# Antibody variants against an archaeal plasmid stabilization protein

The target was a plasmid stabilization system protein from Archaea, and the binder was an antibody Fv.

Target sequence: MTSFQVVVSESVRSLLADVDDKTERIIKDNLSKLESPYPGRGAGDKERLPVDGNEKYRLHIGRTWTAFYEIEDDENLVRVLEVLPIDEAHKRYGF

Starting design: VH: QVQLVQSGAEVKKPGSSVKVSCKASGYTFTSYNIEWVRQAPGQGLEWMGIIIPRSDFTDYNQRFKGRVTITADESTSTAYMELSSLRSEDTAVYYCARQYSLNDFYLDLWGQGTLVTVSS VL: DIVMTQTPLSLSVTPGQPASISCRSSQSVLLGDDDNELHWYLQKPGQSPQLLIYEGSNRASGVPDRFSGSGSGTDFTLKISRVEAEDVGVYYCMQTGYILLTFGQGTKLEIK

Here is the predicted structure of the unmutated complex.
Amino acid sequence: MTSFQVVVSESVRSLLADVDDKTERIIKDNLSKLESPYPGRGAGDKERLPVDGNEKYRLHIGRTWTAFYEIEDDENLVRVLEVLPIDEAHKRYGF
Amino acid sequence: QVQLVQSGAEVKKPGSSVKVSCKASGYTFTSYNIEWVRQAPGQGLEWMGIIIPRSDFTDYNQRFKGRVTITADESTSTAYMELSSLRSEDTAVYYCARQYSLNDFYLDLWGQGTLVTVSS
Amino acid sequence: DIVMTQTPLSLSVTPGQPASISCRSSQSVLLGDDDNELHWYLQKPGQSPQLLIYEGSNRASGVPDRFSGSGSGTDFTLKISRVEAEDVGVYYCMQTGYILLTFGQGTKLEIK
Repeated sequence: MTSFQVVVSESVRSLLADVDDKTERIIKDNLSKLESPYPGRGAGDKERLPVDGNEKYRLHIGRTWTAFYEIEDDENLVRVLEVLPIDEAHKRYGF
Repeated sequence: QVQLVQSGAEVKKPGSSVKVSCKASGYTFTSYNIEWVRQAPGQGLEWMGIIIPRSDFTDYNQRFKGRVTITADESTSTAYMELSSLRSEDTAVYYCARQYSLNDFYLDLWGQGTLVTVSS
Repeated sequence: DIVMTQTPLSLSVTPGQPASISCRSSQSVLLGDDDNELHWYLQKPGQSPQLLIYEGSNRASGVPDRFSGSGSGTDFTLKISRVEAEDVGVYYCMQTGYILLTFGQGTKLEIK
């Protein structure tokens, strides 16, 4: 029964304010999937990233967007740190 | 007039490479993604890959595993698809197509197609 | 890979009669709550594919209203209320819910 609360960074709030209505709806609807944040479910849209430091994850949103997030398991909380276009995400993180 | 115009038909021998061009006109080339799709004779449509011209980001159908390279030249508004190590089963019509918008992913504009025939 | 399965693979239809084509995806192509990333194309003989229906149910510009699309998630239907001679060709569904685009096998429509 445990569902995670999803919160977004200020950069994500800014992005959502700047995109058109269809894009905002698509991103918000997909971020709600992070209420179950661990990879291994659904269409394979969630992945753990092999980075130094804190464990980070990504969620693929259709063909255009990637969300990067962390899981605070003790708090049942997901922090969405960034939402980037797929080419910018590739440049920054190498995936 | 908004269009994608592809290079002409080619006949190739097995083991060689082909490079098909796709010139965009009538719209801002860097504002839209270009997709490549092929169709073998009497067969269905098969996606090959995508390019985002602004950033040169590409992604490919793994079925082609290293044989396909898609590029774009912003200065000439032209995308290219190169397929190497050609085999007879690569005989097909190759299409370029434009994604409708950055957020609407259907392909609204198609090139006329380029027949590539691979034969000994 | 998302597999798109069309049925039937071939139709032979008397002019004026309805036609119906089914497309089923192996995974949901619903992007968010409302956005079905499923599109229909017609390839007339000797031509490039042309868009008929986008995002499940929206007719592309210039497409007659005898064409309609319906469905959501994994199951989609293209209907032609009254088939005409110019409707001959191969119909494809295509999904854009994932970076790898996939097409159905095609449904060839012929006139009896």

All structures, and all judgments of whether a mutation helped, hurt or left binding unchanged, were computed rather than measured. Heavy- and light-chain residues carry the prefixes H: and L:, and target residues carry none. Numbering is sequential along each chain, not by an antibody scheme.

In the starting model, target R63 formed a salt bridge with H:E35, hydrogen-bonded to H:Q99 and the backbones of L:Y98 and L:I99, and lay against H:F105 and L:L101. CDR-H2 gathered around the helical residue D87, which paired with H:R54. K22 paired with H:D104 and L:E55, while CDR-L1 covered I26 and brought two aspartates close to D29. Each step was made from, and compared with, the best design so far, called the reference.

## 1. H:S55H

H:S55, in CDR-H2, sat against D87 and hydrogen-bonded to it. With histidine there, the design ranked far lower. No reliable pose emerged, but the ring may have been too bulky for a site that fitted a small hydroxyl.

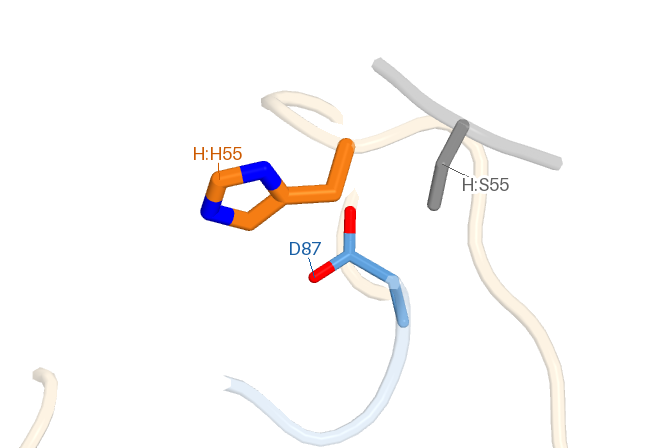
H:S55H beside D87, with the old side chain in gray, the new one in orange and the target in blue. Throughout, dashed lines are the polar contacts of just the one model drawn; the text counts only contacts that most of the models share.

## 2. H:S55K+H:N103T+L:Y98Q

H:S55 hydrogen-bonded to D87 and H:N103 to T23, while L:Y98 touched A43 and held R63 through its backbone. The variant was predicted to bind worse. Its placement was uncertain, and the three effects could not be separated.

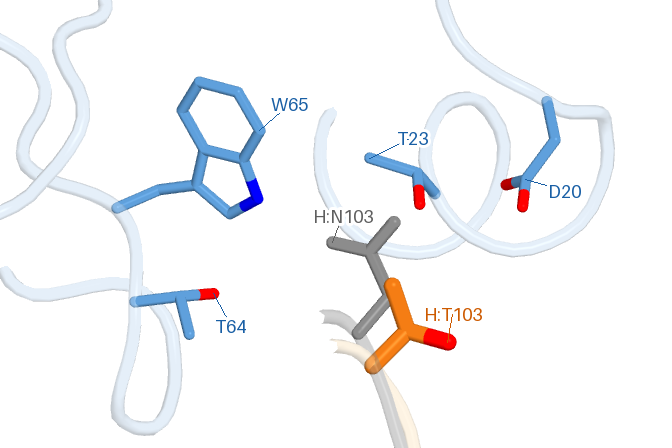
H:N103T with D20, T23, T64 and W65.

## 3. H:N103L+L:L31D+L:D33K

H:N103 bonded to T23 from CDR-H3. In CDR-L1, L:L31 rested on I26 and G62, and L:D33 made a backbone hydrogen bond to D29 despite their shared charge. The modelled interaction became much weaker, with no dependable pose. Lysine might have complemented D29, but removing an amide at T23 and putting a charge beside I26 may have cost more.

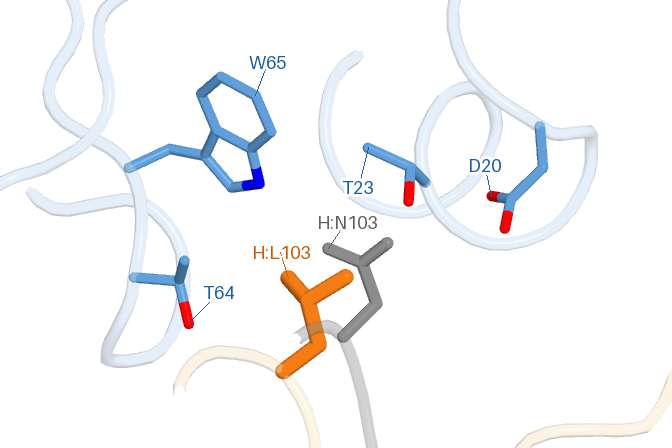
H:N103L near D20, T23, T64 and W65.

## 4. L:L31N

Here only the leucine lying against I26 and G62 changed. The mutation was computed to be unfavorable. Asparagine gained a hydrogen bond to N30 but gave up the packing, suggesting that the nonpolar contact was worth more.

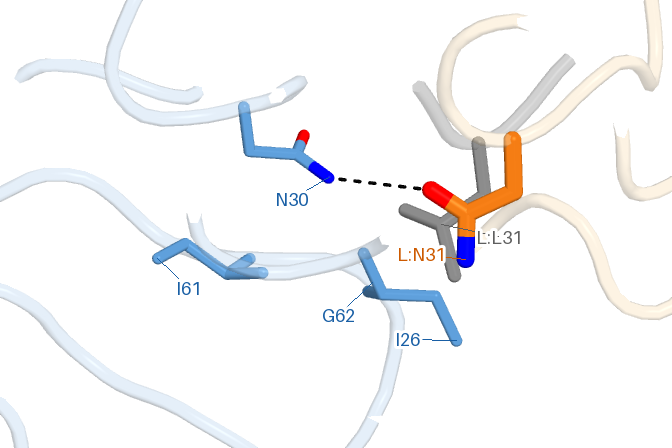
L:L31N among I26, N30, I61 and G62.

## 5. L:D35N+L:I99M

L:D35 formed a salt bridge with R25 and touched I26, but also lay near D29. L:I99, in CDR-L3, bonded to R63 through its backbone. The pair ranked higher and became the reference.

L:N35 only grazed K22 and I26, and L:D34 took over the bridge to R25. L:M99 kept the backbone bond and added packing against R63. Reduced repulsion near D29, a closer fit around the arginine, or both could explain the gain.

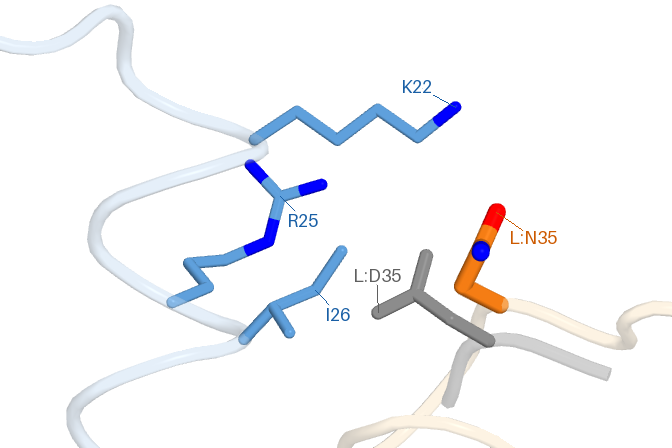
L:D35N with K22, R25 and I26.

## 6. H:F57Y+H:D104W+L:L31Y

H:F57 covered I86, D87 and H90, H:D104 paired with K22, and L:L31 touched I26 and G62. Predicted binding was far worse, and the complex could not be placed with confidence. Tryptophan could not have kept the salt bridge, and three larger side chains may have crowded the interface.

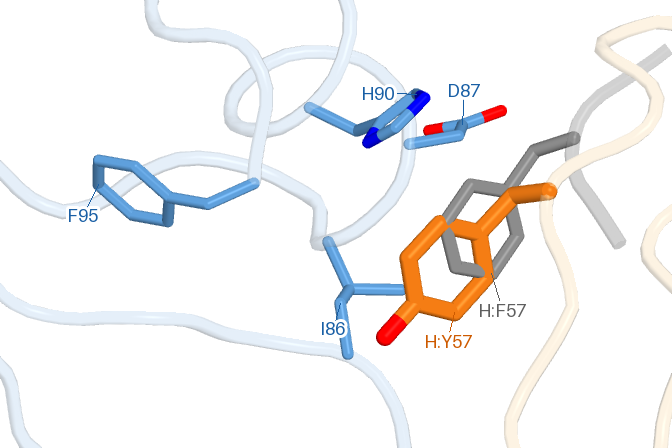
H:F57Y with I86, D87, H90 and F95.

## 7. L:G97L

L:G97, in CDR-L3, made only marginal contact with G62. Leucine strengthened the modelled interaction and was carried forward. It merely brushed G62 and R63, so direct contacts did not explain the result. It may have restrained the loop or supported its neighbors.

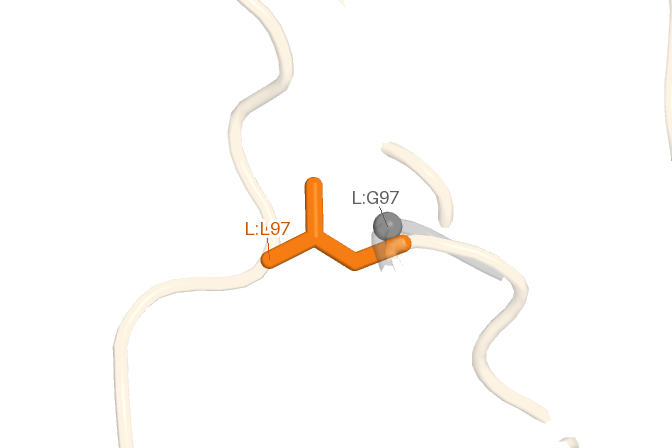
L:G97L, with no target residue near enough to be drawn.

## 8. H:S55Q+L:Y98R

H:S55 hydrogen-bonded to D87, and the backbone of L:Y98 to R63. This variant ranked lower. Both bonds survived, but H:I52 no longer lay against D87. The longer glutamine may have shifted CDR-H2, or the new arginine may have been poorly tolerated near R63.

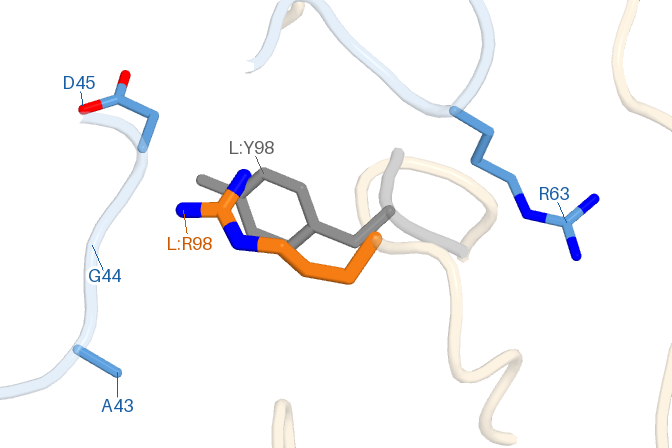
L:Y98R with A43, G44, D45 and R63.

## 9. H:I52N+L:G32H+L:M99E

H:I52 leaned on D87, L:G32 lay at the fringe of D29 and N30, and L:M99 held R63 by backbone and side chain. The combination was computed to be strongly unfavorable and gave no trustworthy pose. Lost nonpolar packing or added bulk at the glycine may have outweighed any attraction between glutamate and R63.

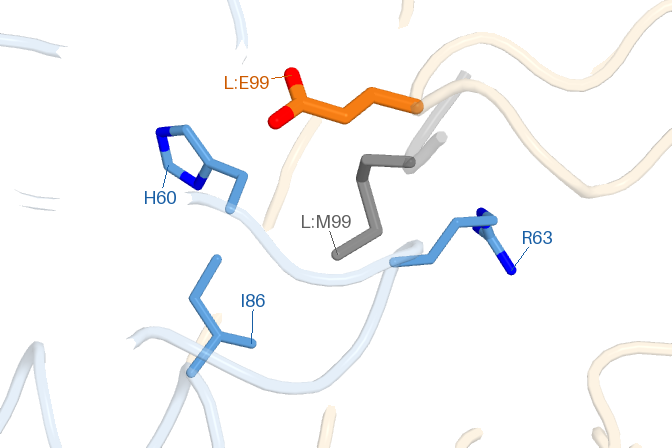
L:M99E with H60, R63 and I86.

## 10. L:L101Q

L:L101 lined the R63 site from CDR-L3. The modelled interaction got weaker with glutamine. The new side chain still touched R63, but the hydrogen bond from H:Q99 to R63 disappeared. An extra amide probably disturbed the arrangement around the arginine.

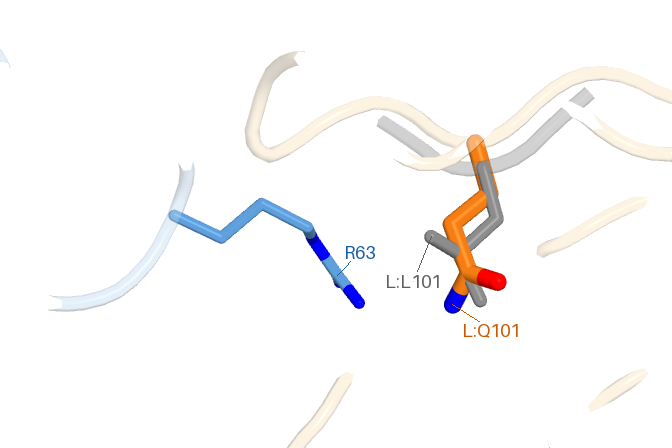
L:L101Q beside R63.

## 11. H:F57R

The ring of H:F57 lay across I86, D87 and H90. Arginine ranked far lower. It still reached I86 and H90, but lost contact with D87 instead of forming a salt bridge. This helical patch seemed to prefer an aromatic face to another positive charge near H:R54.

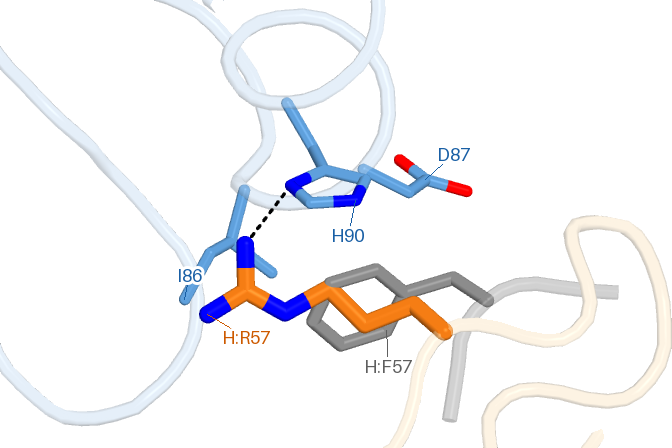
H:F57R with I86, D87 and H90.

## 12. H:E35W+L:T96Y

H:E35, in CDR-H1, supplied the salt bridge to R63, which L:T96 scarcely reached. The variant was predicted to bind much worse, and its pose was unresolved. The two aromatic residues probably crowded the R63 site while depriving it of its countercharge.

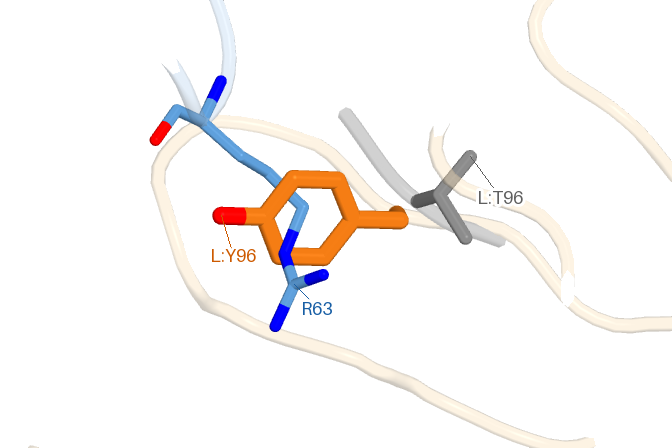
L:T96Y near R63, with the variant laid onto the reference pose.

## 13. L:T96V+L:L97Q

Both CDR-L3 residues lightly touched R63, and L:L97 also skimmed G62. The change was computed to be unfavorable. L:V96 packed against R63, and L:Y98 gained contacts with H60 and I86, but L:Q97 had no stable target partner and H:F105 lost T64. The new contacts apparently did not repay the loss of the leucine or the shift at H:F105.

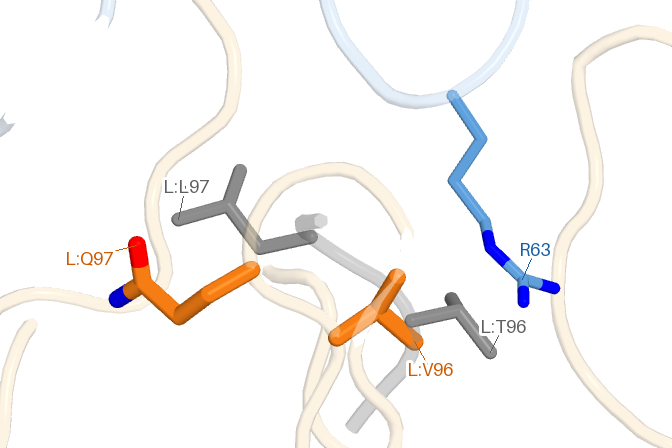
L:T96V+L:L97Q beside R63.

## 14. H:F105Y+L:L31Q

H:F105 rested on R63 and T64, and L:L31 on I26 and G62. Predicted binding was essentially unchanged, so the reference was kept.

Tyrosine added contact with G62 and hydrogen bonds to T64 and the R63 backbone. Glutamine traded the leucine's packing for a bond to N30, and L:D33 stopped packing against D29. Given step 4, a gain from tyrosine may have offset a loss at L:L31, though neither mutation was tested alone.

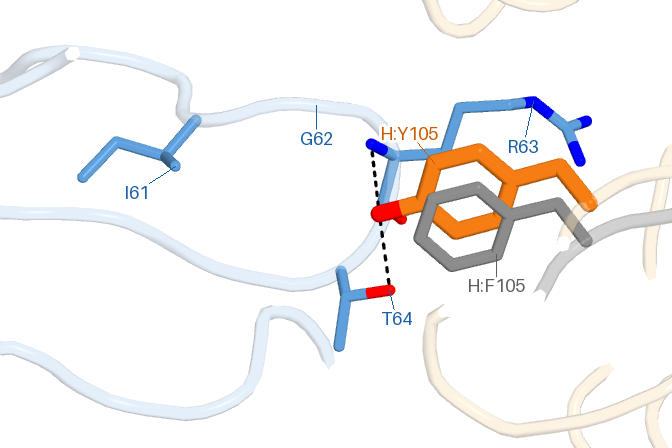
H:F105Y with I61, G62, R63 and T64.

## 15. H:I52N+H:N103M+L:T96E

H:I52 packed against D87. In this reference H:N103 only skirted T23, T64 and W65, as L:T96 did R63. The modelled interaction was far weaker, with no reliable structure to inspect. H:I52N had also appeared in step 9, which made it a suspect, but it was never isolated.

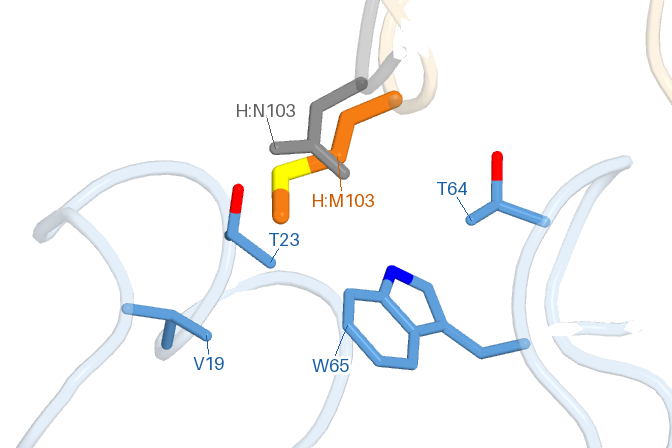
H:N103M with V19, T23, T64 and W65, the variant laid onto the reference pose.

## 16. H:Q99M+H:S101L+L:T96S

In CDR-H3, H:Q99 hydrogen-bonded to R63 and H:S101 had no lasting target contact. L:T96 lay at the edge of R63. The variant ranked far higher and became the reference.

H:M99 packed against R63, while L:S96 stayed peripheral. The backbone bond to T64 passed from H:L102 to H:L101, and the H:L102 backbone bonded to W65 instead. H:N103 gained a hydrogen bond to D20 and contact with K22, while L:D33 lost its backbone bond to D29. CDR-H3 appeared to have settled into a better fit, although no single mutation could be credited.

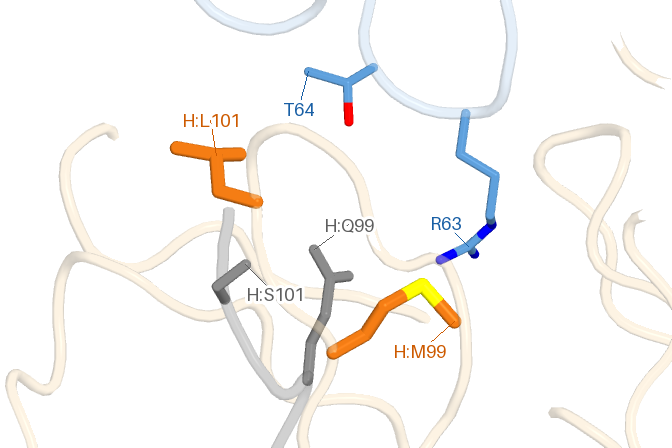
H:Q99M+H:S101L with R63 and T64.

## The final design and what the predictions favor

The best design came from step 16 and carried H:Q99M+H:S101L+L:D35N+L:T96S+L:G97L+L:I99M. It ranked far higher than the start, with a confidently predicted interface.

Final sequence: VH: QVQLVQSGAEVKKPGSSVKVSCKASGYTFTSYNIEWVRQAPGQGLEWMGIIIPRSDFTDYNQRFKGRVTITADESTSTAYMELSSLRSEDTAVYYCARMYLLNDFYLDLWGQGTLVTVSS VL: DIVMTQTPLSLSVTPGQPASISCRSSQSVLLGDDNNELHWYLQKPGQSPQLLIYEGSNRASGVPDRFSGSGSGTDFTLKISRVEAEDVGVYYCMQSLYMLLTFGQGTKLEIK

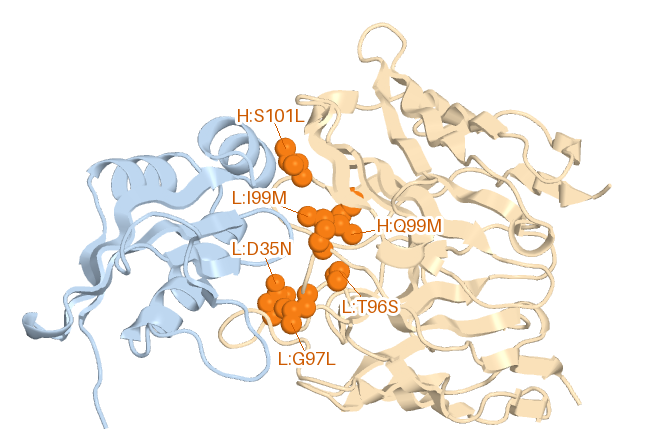
The final complex, with the target pale blue, the binder pale orange and side chains that differ from the start as orange spheres.

The predictions favor a binder that encloses the target's loop residue R63. That means a countercharge at H:E35, backbone hydrogen bonds from L:Y98 and L:M99, and nonpolar walls from H:M99, H:F105, L:M99 and L:L101. Nearby, they favor leucine over glycine at L:97 and a CDR-H3 backbone that bonds to T64 and W65.

At the D87 helix, the preferred arrangement is a small hydroxyl at H:S55 and an aromatic ring at H:F57, alongside H:I52 packing and the H:R54 salt bridge. At the other helix, the best model pairs K22 with the acidic H:D104 and L:E55, offers the H:N103 amide to T23 and nearby D20, and covers I26 with L:L31. Less negative charge near D29 may also help.

Single mutations argue against histidine at H:55, arginine at H:57, and polar amides replacing the leucines at L:31 and L:101. Combined mutations suggest, less directly, avoiding bulky aromatics in place of the acids that pair with R63 and K22.